Paired mutations in a nanobody against a Deinococcus DUF3224 protein

The target was a DUF3224 family protein from Deinococcus, possibly a single domain of it.

Target sequence: MSAVASGTFAVTFRPPGDLPAVVPGIQELAFDKLWTGDLSGHSQGHMLAYAQTAYVALEVFTGTLAGRTGQFAFAHLGDQAQGQQRLLYRIVEGSGQGDLSGICGELSLSITDQEHRYAVHYTL

Starting nanobody, numbered sequentially along the chain: QVQLVESGGGLVQAGGSLRLSCAASGNISSIRLMGWYRQTPGSQRELVATINADGSWDAGNTNYVDSVKGRFTISGDNAKNTVYLQMSSLKPEDTAVYYCNLINISFRGGGASSYWGQGTQVTVSS

Backbone model:
């Protein structure tokens, strides 16, 4: 079954521990998200960023998707060069648990001044 | 380019108080993590406190190292792009150079960039 889940999330960042990052040029951050809409729940993740050029992240969502309860992971790769921004934000295949077992898909993100709006195109 | 300027350090007796300020200027993202670290000679910088700055400065967006909880308070002023560290009940072991940190954050594929201030000395005499 293919569908689209839409909504928003709010994100909060934290350092990953009590010490600053050891690898020069790479910024490490932990983050938490509160998801509202067709995805309802929370996620936690960790990102590694190189300057304002690129980042990768892994994140685990726990909650409900359109009435189905479970857990799955997202993986991100974002970069920008010469004003062009690209973002891959995908469900990690095989990561689904509970009623979300077998979920696959991708997330697109539209950011306004005060809102992170998502659309997840997924299959179950 | 982001620049950070710390101020408010100095010499104070044990049990006293100081307020540190960190003014940020330049290309500052609407989503950013700011904070204070401290360092003694021969040691790595240690986290003291952080605050998320996405238009909210409430207490739910702060984090503190255990050794300063209840004694130090981080706060911010978005209009001035400034964060503060109110330090109370100071102890000799709080003696260190205090550094401001700002991390600009983007989910539009831009990642994150970290900036540091020059540091300000805090000395707590017994």
């Amino acid at each position: 079954m293919s569908a689209v889940a839409s909504g928003t999330f709010a994100v909060t960042f934290r350092p990953p521990g009590d010490l600053p990052a050891v690898v020069p040029g790479i910024q490490e951050l932990a983050f938490d998200k509160l998801w509202t809409g067709d995805l309802s729940g929370h996620s936690q993740g960790h990102m590694l960023a190189y300057a304002q050029t690129a980042y990768v992240a892994l994140e685990v969502f726990t909650g409900t998707l359109a009435g189905r309860t479970g857990q799955f992971a997202f993986a991100h790769l974002g970069d920008q060069a010469q004003g062009q921004q690209r973002l891959l934000y995908r469900i990690v295949e095989g990561s689904g648990q509970g009623d979300l077992s077998g979920i696959c898909g991708e997330l697109s993100l539209s950011i306004t001044d005060q809102e992170h709006r998502y659309a997840v195109h997924y299959t179950l | 380019q982001v620049q950070l300027v710390e101020s408010g350090g100095g010499l104070v007796q044990a049990g006293g108080s100081l307020r540190l300020s960190c003014a940020a200027s330049g290309n500052i993202s609407s989503i950013r993590l700011m904070g204070w670290y401290r360092q003694t000679p021969g040691s790595q910088r240690e986290l003291v406190a952080t605050i998320n700055a996405d238009g909210s400065w409430d207490a739910g967006n702060t984090n503190y190292v255990d050794s300063v909880k209840g004694r130090f308070t981080i706060s911010g002023d978005n209009a001035k792009n400034t964060v503060y560290l109110q330090m109370s009940s100071l102890k000799p072991e709080d003696t260190a150079v205090y550094y401001c940190n700002l991390i600009n954050i983007s989910f539009r594929g831009g990642g994150a960039s970290s900036y540091w201030g020059q540091g300000t000395q805090v000395t707590v005499s017994s």

Every structure and binding effect described here was predicted by computation, not measured.

1. The first template was the starting nanobody, and the first mutations were N52Y and I105H. Asn52 in CDR2 lay against target Thr12 and Phe13 and hydrogen-bonded to the Phe13 backbone, while Ile105 in CDR3 touched target Phe13 and Leu29. The mutant was predicted to bind far less avidly than the template. No reliable complex emerged. Tyrosine may have been too bulky, or histidine too polar for its greasy neighbours.

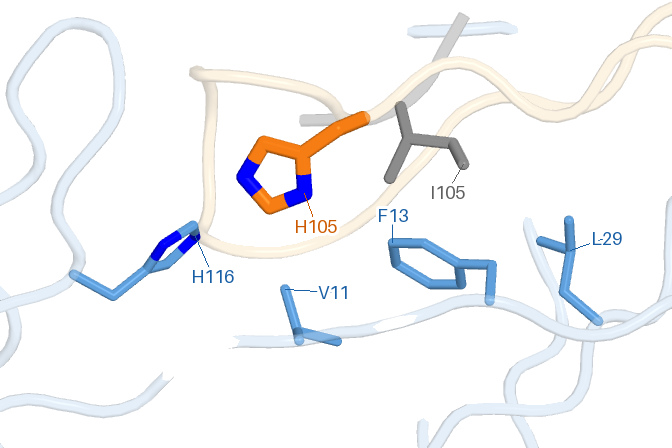
I105H near target Val11, Phe13, Leu29 and His116, with the old side chain gray, the new one orange and target residues blue. The close-ups each come from a single predicted structure, whose polar contacts are dashed; the description keeps to bonds found in a majority of the models.

2. G110P and G111I replaced adjacent CDR3 glycines. Gly110 formed a backbone hydrogen bond with target Thr53, and Gly111 grazed target Met47, Ala49, Ala51, Ala54 and Tyr55. In the model, this sequence bound more loosely. Pro110 rested on target Gln52, and Ile111 on target Ala54 and Tyr55. The Thr53 bond was gone, and stiffening this flexible stretch may have cost more than the new packing repaid.

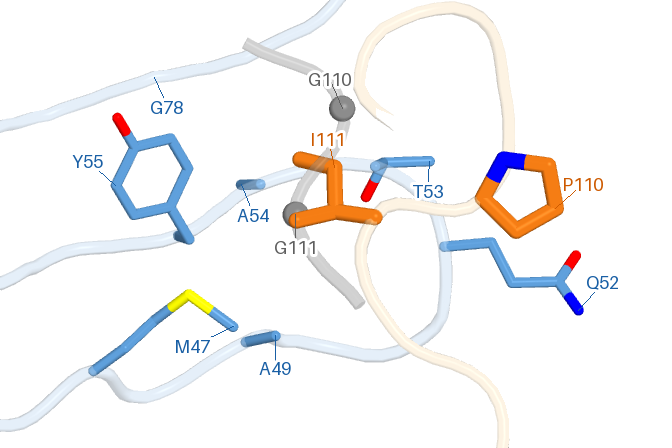
G110P and G111I beside target Gln52, Thr53, Ala54 and Tyr55.

3. I105W and R108H altered Ile105, on target Phe13 and Leu29, and Arg108, on target Gln85 and Ile111. Following these mutations, predicted binding was sharply reduced. The model could not place the nanobody with confidence. Both brought in rigid rings that may have fitted poorly, though neither could be blamed individually.

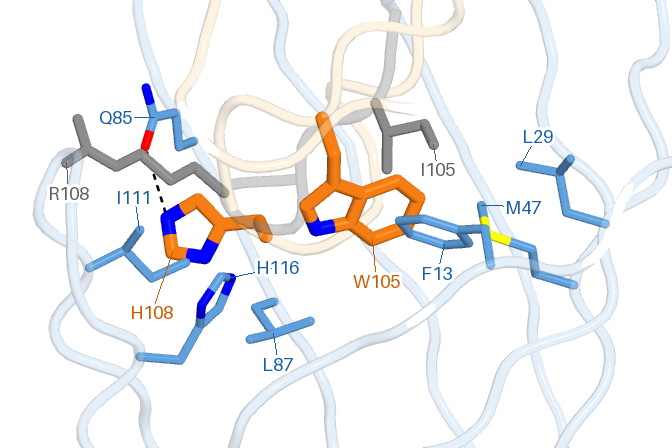
I105W and R108H near target Phe13, Leu29, Gln85 and Ile111.

4. I103L and G109Q were both in CDR3. Ile103 touched target Gln27 and Leu29, and Gly109 made backbone hydrogen bonds with target Asp79 and Gln80. This variant was expected to bind about as tightly as the template, which was retained. Leu103 kept only Leu29, and Gln109 traded the glycine's bonds for packing on target Gln85. New hydrogen bonds from Arg108 and Gly110 to the backbone of target Leu109 and Ala54, respectively, may have compensated.

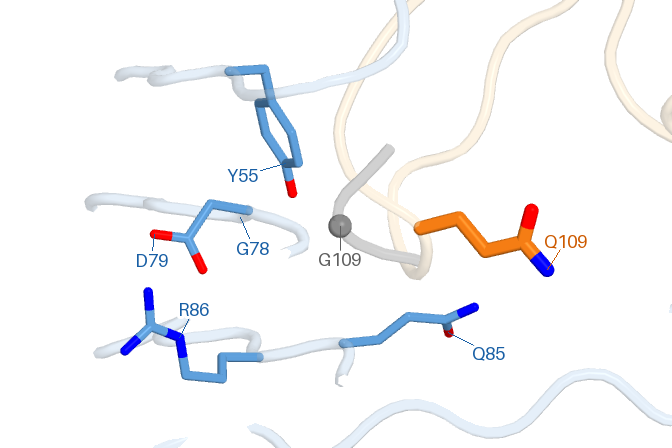
G109Q near target Gly78, Asp79 and Gln85.

5. I31V shortened a CDR1 residue resting on target Phe13, and N52R replaced the asparagine bonded to that residue's backbone. The calculations suggested much poorer binding. They gave no trustworthy pose. As with tyrosine, a large side chain at 52 may have crowded the target strand, although a contribution from I31V could not be excluded.

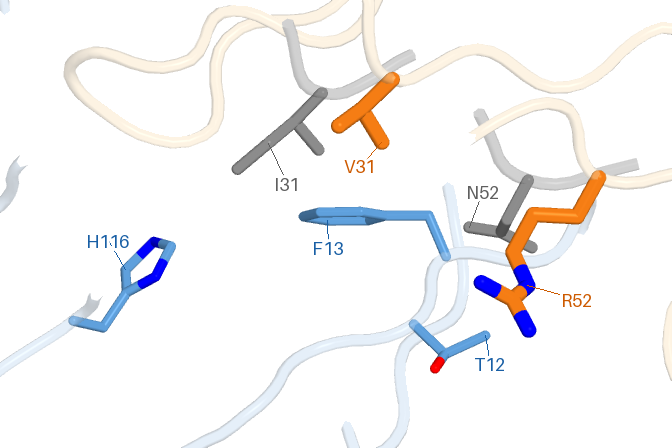
I31V and N52R beside target Thr12, Phe13 and His116.

6. N52D put a charge on the residue bonded to the target's Phe13 backbone, and F107I removed a CDR3 ring that contacted target Val11, Phe13 and Tyr55. Together they seemed to hurt predicted binding. Asp52 preserved the hydrogen bond, and the nanobody's Arg32 took up contacts with target Val11 and Phe13 as Ile31 left Phe13. Ile107, however, only brushed target Ile111 and His116, so the lost aromatic packing was the likelier cause.

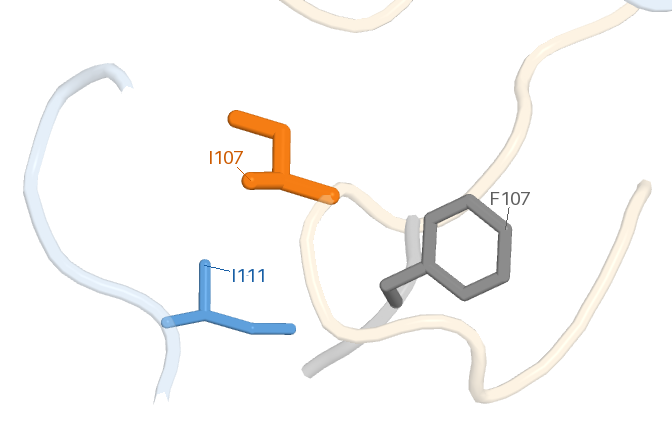
F107I near target Ile111, with the old binder overlaid on the new pose.

7. L33S changed a CDR1 leucine lying on target Arg14, and G110Y changed the glycine bonded to target Thr53. The mutant was predicted to bind much less avidly. No dependable binding mode was found. Serine would have offered little hydrophobic surface, and tyrosine may have distorted the glycine-rich stretch of CDR3.

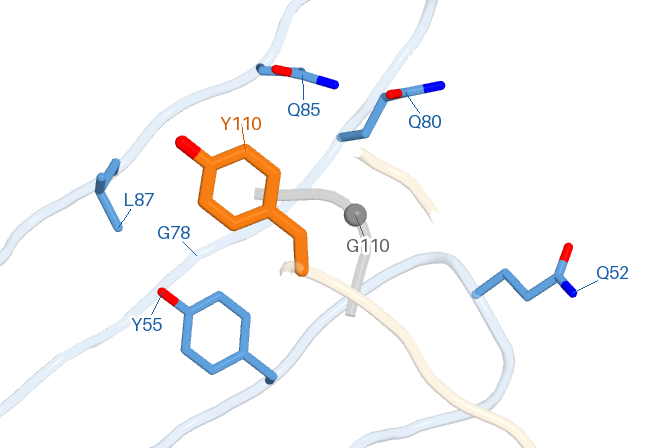
G110Y near target Gln52, Tyr55, Gln80 and Gln85.

8. R108K and Y115N replaced Arg108, on target Gln85 and Ile111, and Tyr115, which only skimmed target Gln52. This sequence bound with essentially unchanged tightness in the model and was not carried forward. Lys108 still lay on Ile111 and bonded to Gln85 through its backbone, while Asn115 made no lasting contact. Lysine's long aliphatic stem probably stood in for arginine's, and Tyr115 had little to lose.

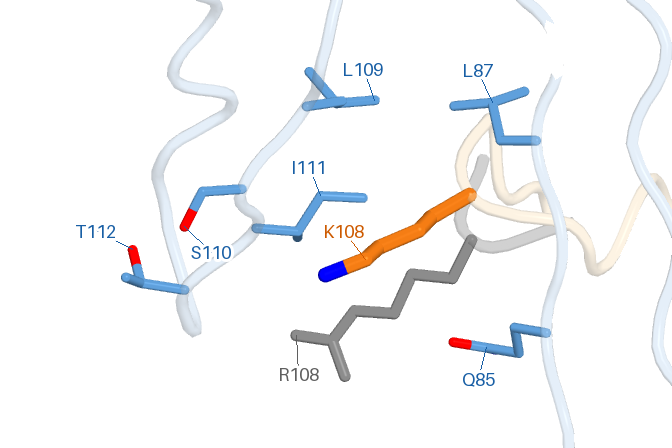
R108K near target Gln85, Leu109 and Ile111.

9. T50Y enlarged a CDR2 residue touching target Pro15, and R108M removed the charge next to target Gln85 and Ile111. Following these mutations, computed binding was enhanced, and the mutant became the template. Tyr50 covered target Arg14 as well as Pro15, and Met108 lay on Ile111. In the framework, Tyr37 gained a hydrogen bond to the target's Pro16 backbone, and Leu47 reached target Gly17. An aromatic ring against proline and a nonpolar chain against isoleucine were both plausible gains, but their effects were not separated.

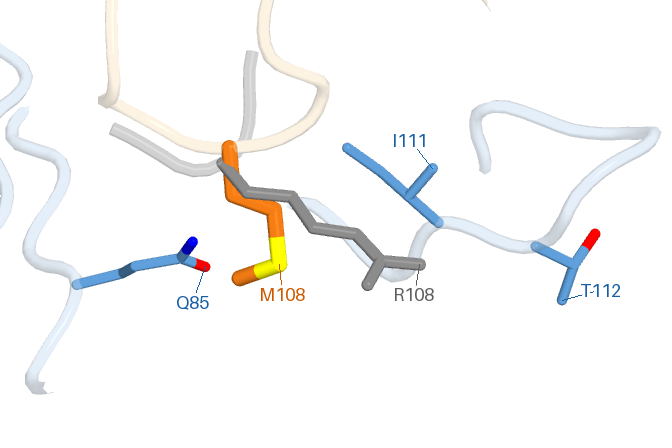
R108M beside target Gln85, Ile111 and Thr112.

10. G109V and S114Y changed CDR3 residues that hydrogen-bonded to the target, Gly109 to the Asp79 backbone and Ser114 to Gln27. This variant was expected to bind more weakly than the template. Val109 leaned on target Gln80 and Gln85, and Tyr114 on target Pro16 and Gln27. Neither bond survived, and Leu33, Leu47 and Ile103 each lost some packing. The added bulk may have shifted the nanobody, although glutamine had been accommodated at 109.

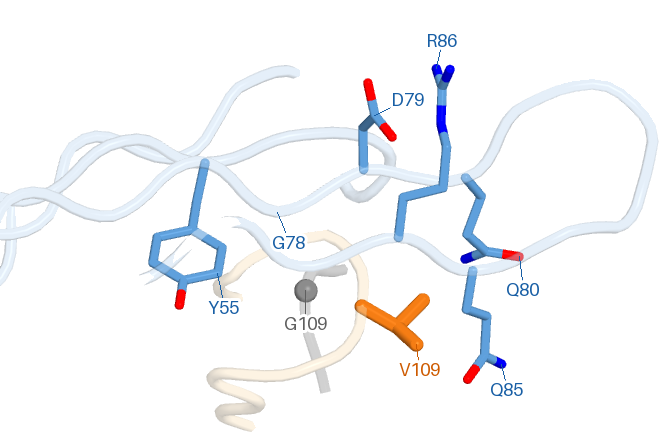
G109V near target Asp79, Gln80 and Gln85.

11. N52S shortened the asparagine on target Thr12 and Phe13, and I105L reshaped the isoleucine on target Phe13 and Leu29. The calculations suggested poorer binding. Leu105 kept both partners, but Ser52 had no stable contact, and Gly110 lost its bond to target Thr53. Losing the anchor to the Phe13 backbone was the more likely problem.

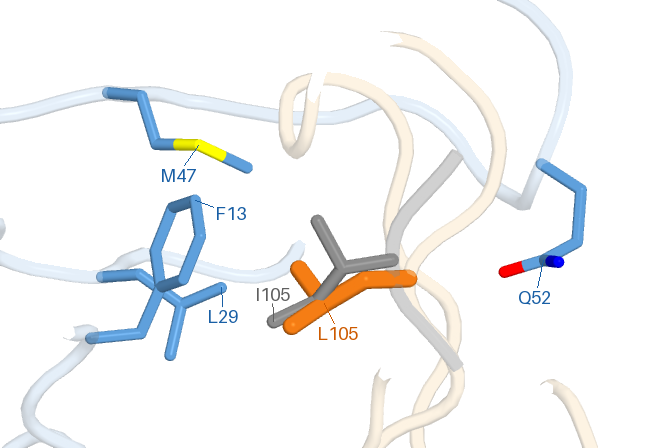
I105L near target Phe13, Leu29 and Met47.

12. N52L removed the polar group at the target's Phe13 backbone, and I103L altered the residue on target Gln27 and Leu29. The pair seemed to hurt predicted binding badly. The pose became too uncertain to interpret. Since I103L had been tolerated in mutant 4, suspicion fell on Leu52, whose side chain cannot form hydrogen bonds.

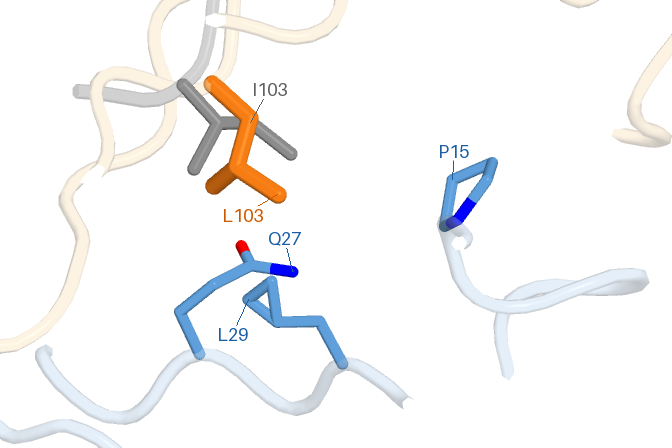
I103L near target Pro15, Gln27 and Leu29.

13. G109A and A112G changed CDR3 residues whose backbones paired with target Asp79 and Ala51, respectively. The mutant was predicted to bind less avidly than the template. Both bonds disappeared, as did Tyr37's bond to target Pro16. Ala109 only grazed target Thr53, Gln80 and Gln85, and Gly112 was similarly loose near target Met47, Ala49 and Ala51. Unlike Gln109 earlier, neither offered firm packing in exchange, which may explain the decline.

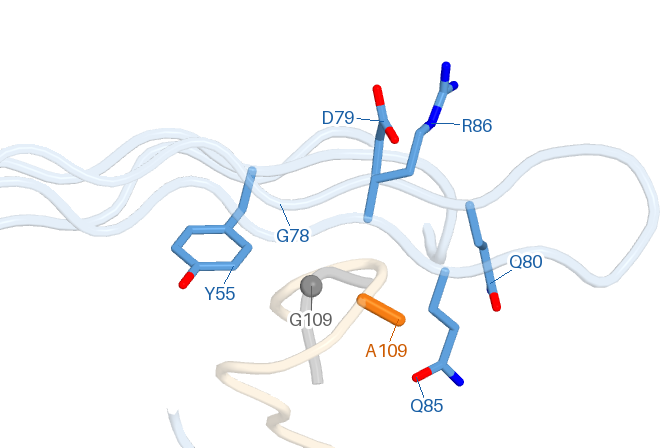
G109A near target Asp79, Gln80 and Gln85.

14. N52D was paired with N104G. Asn52 contacted target Thr12 and Phe13, and Asn104 in CDR3 lay against target Gln52. In the model this sequence bound far more tightly, and it became the template. Asp52 kept the bond to the Phe13 backbone. Gly104 hardly touched the target's Gln52, which now hydrogen-bonded to Ser30 of CDR1. Arg32 displaced Ile31 on Phe13 and bonded to the target's Val11 backbone, as in mutant 6, hinting that Asp52 encouraged this arrangement. Glycine may have made room around Gln52, but neither mutation was tested alone.

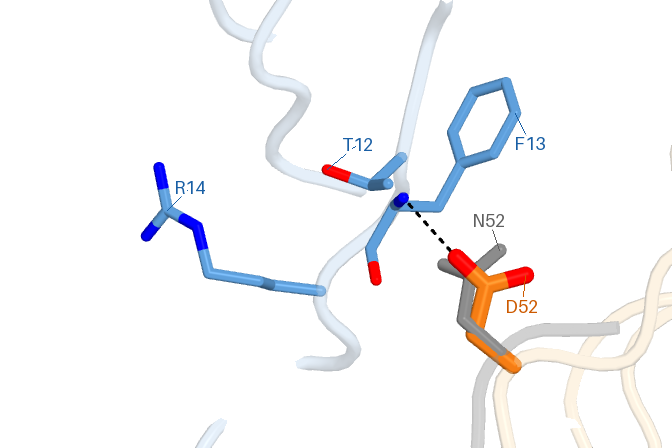
N52D beside target Thr12, Phe13 and Arg14.

15. L33Y and D52S replaced Leu33, now on target Phe13 and Pro15, and Asp52, bonded to the Phe13 backbone. Following these mutations, predicted binding was greatly reduced. Ser52 managed to keep that bond this time, so the bond alone was evidently insufficient. Tyr33 touched only Pro15, and Arg32, Tyr37 and Arg45 lost their hydrogen bonds to the backbone of target Val11, Pro16 and Leu19, respectively. The larger ring, the missing carboxylate or both may have unsettled this side of the interface.

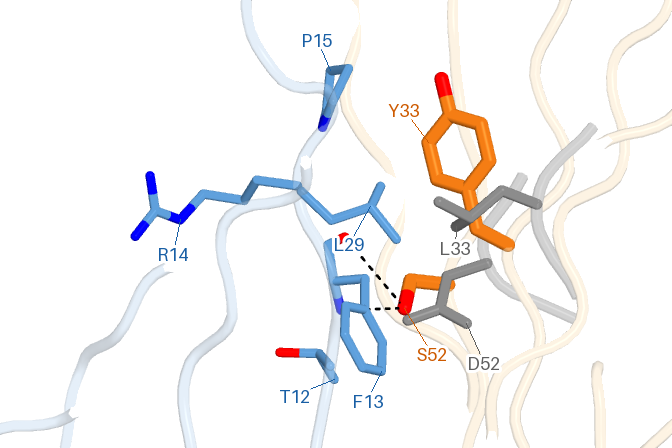
L33Y and D52S near target Thr12, Phe13, Arg14 and Pro15.

The best design overall was mutant 14, carrying T50Y, N52D, N104G and R108M. It had a confidently modelled interface and was predicted to bind far better than the starting nanobody.

Final sequence: QVQLVESGGGLVQAGGSLRLSCAASGNISSIRLMGWYRQTPGSQRELVAYIDADGSWDAGNTNYVDSVKGRFTISGDNAKNTVYLQMSSLKPEDTAVYYCNLIGISFMGGGASSYWGQGTQVTVSS

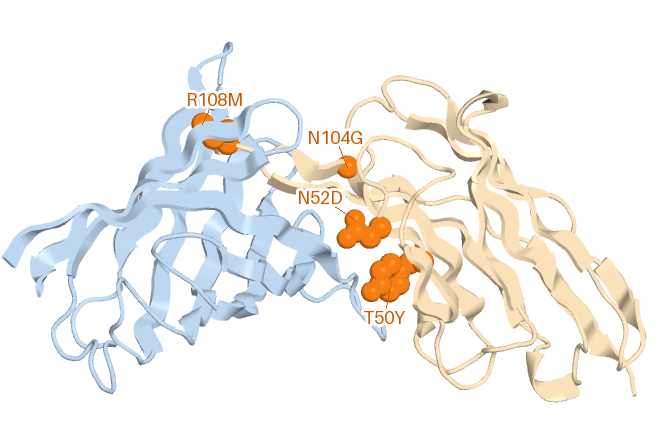
The final complex, with the target pale blue, the binder pale orange and side chains that differ from the start as orange spheres.

The predictions favored a binder that enclosed target Phe13 with Arg32, Leu33, Ile105 and an aromatic Phe107, while a short hydrogen-bonding side chain at 52, aspartate in the best design, held its backbone. They also favored tyrosine at 50 over target Arg14 and Pro15, aliphatic residues at 103 and 105 on target Leu29, and a long, flexible chain such as methionine at 108 on target Ile111. Framework Tyr37, Arg45 and Leu47 held the target's loop from Pro15 to Leu19. In CDR3, the best design had glycine at 104 and kept Gly109, Gly110 and Ala112 for backbone pairing.

The changes to avoid, with the caveat that all were tried in pairs, were bulky or nonpolar residues or serine at 52, histidine or tryptophan at 105, serine or tyrosine at 33, loss of the ring at 107, and proline or tyrosine at 110.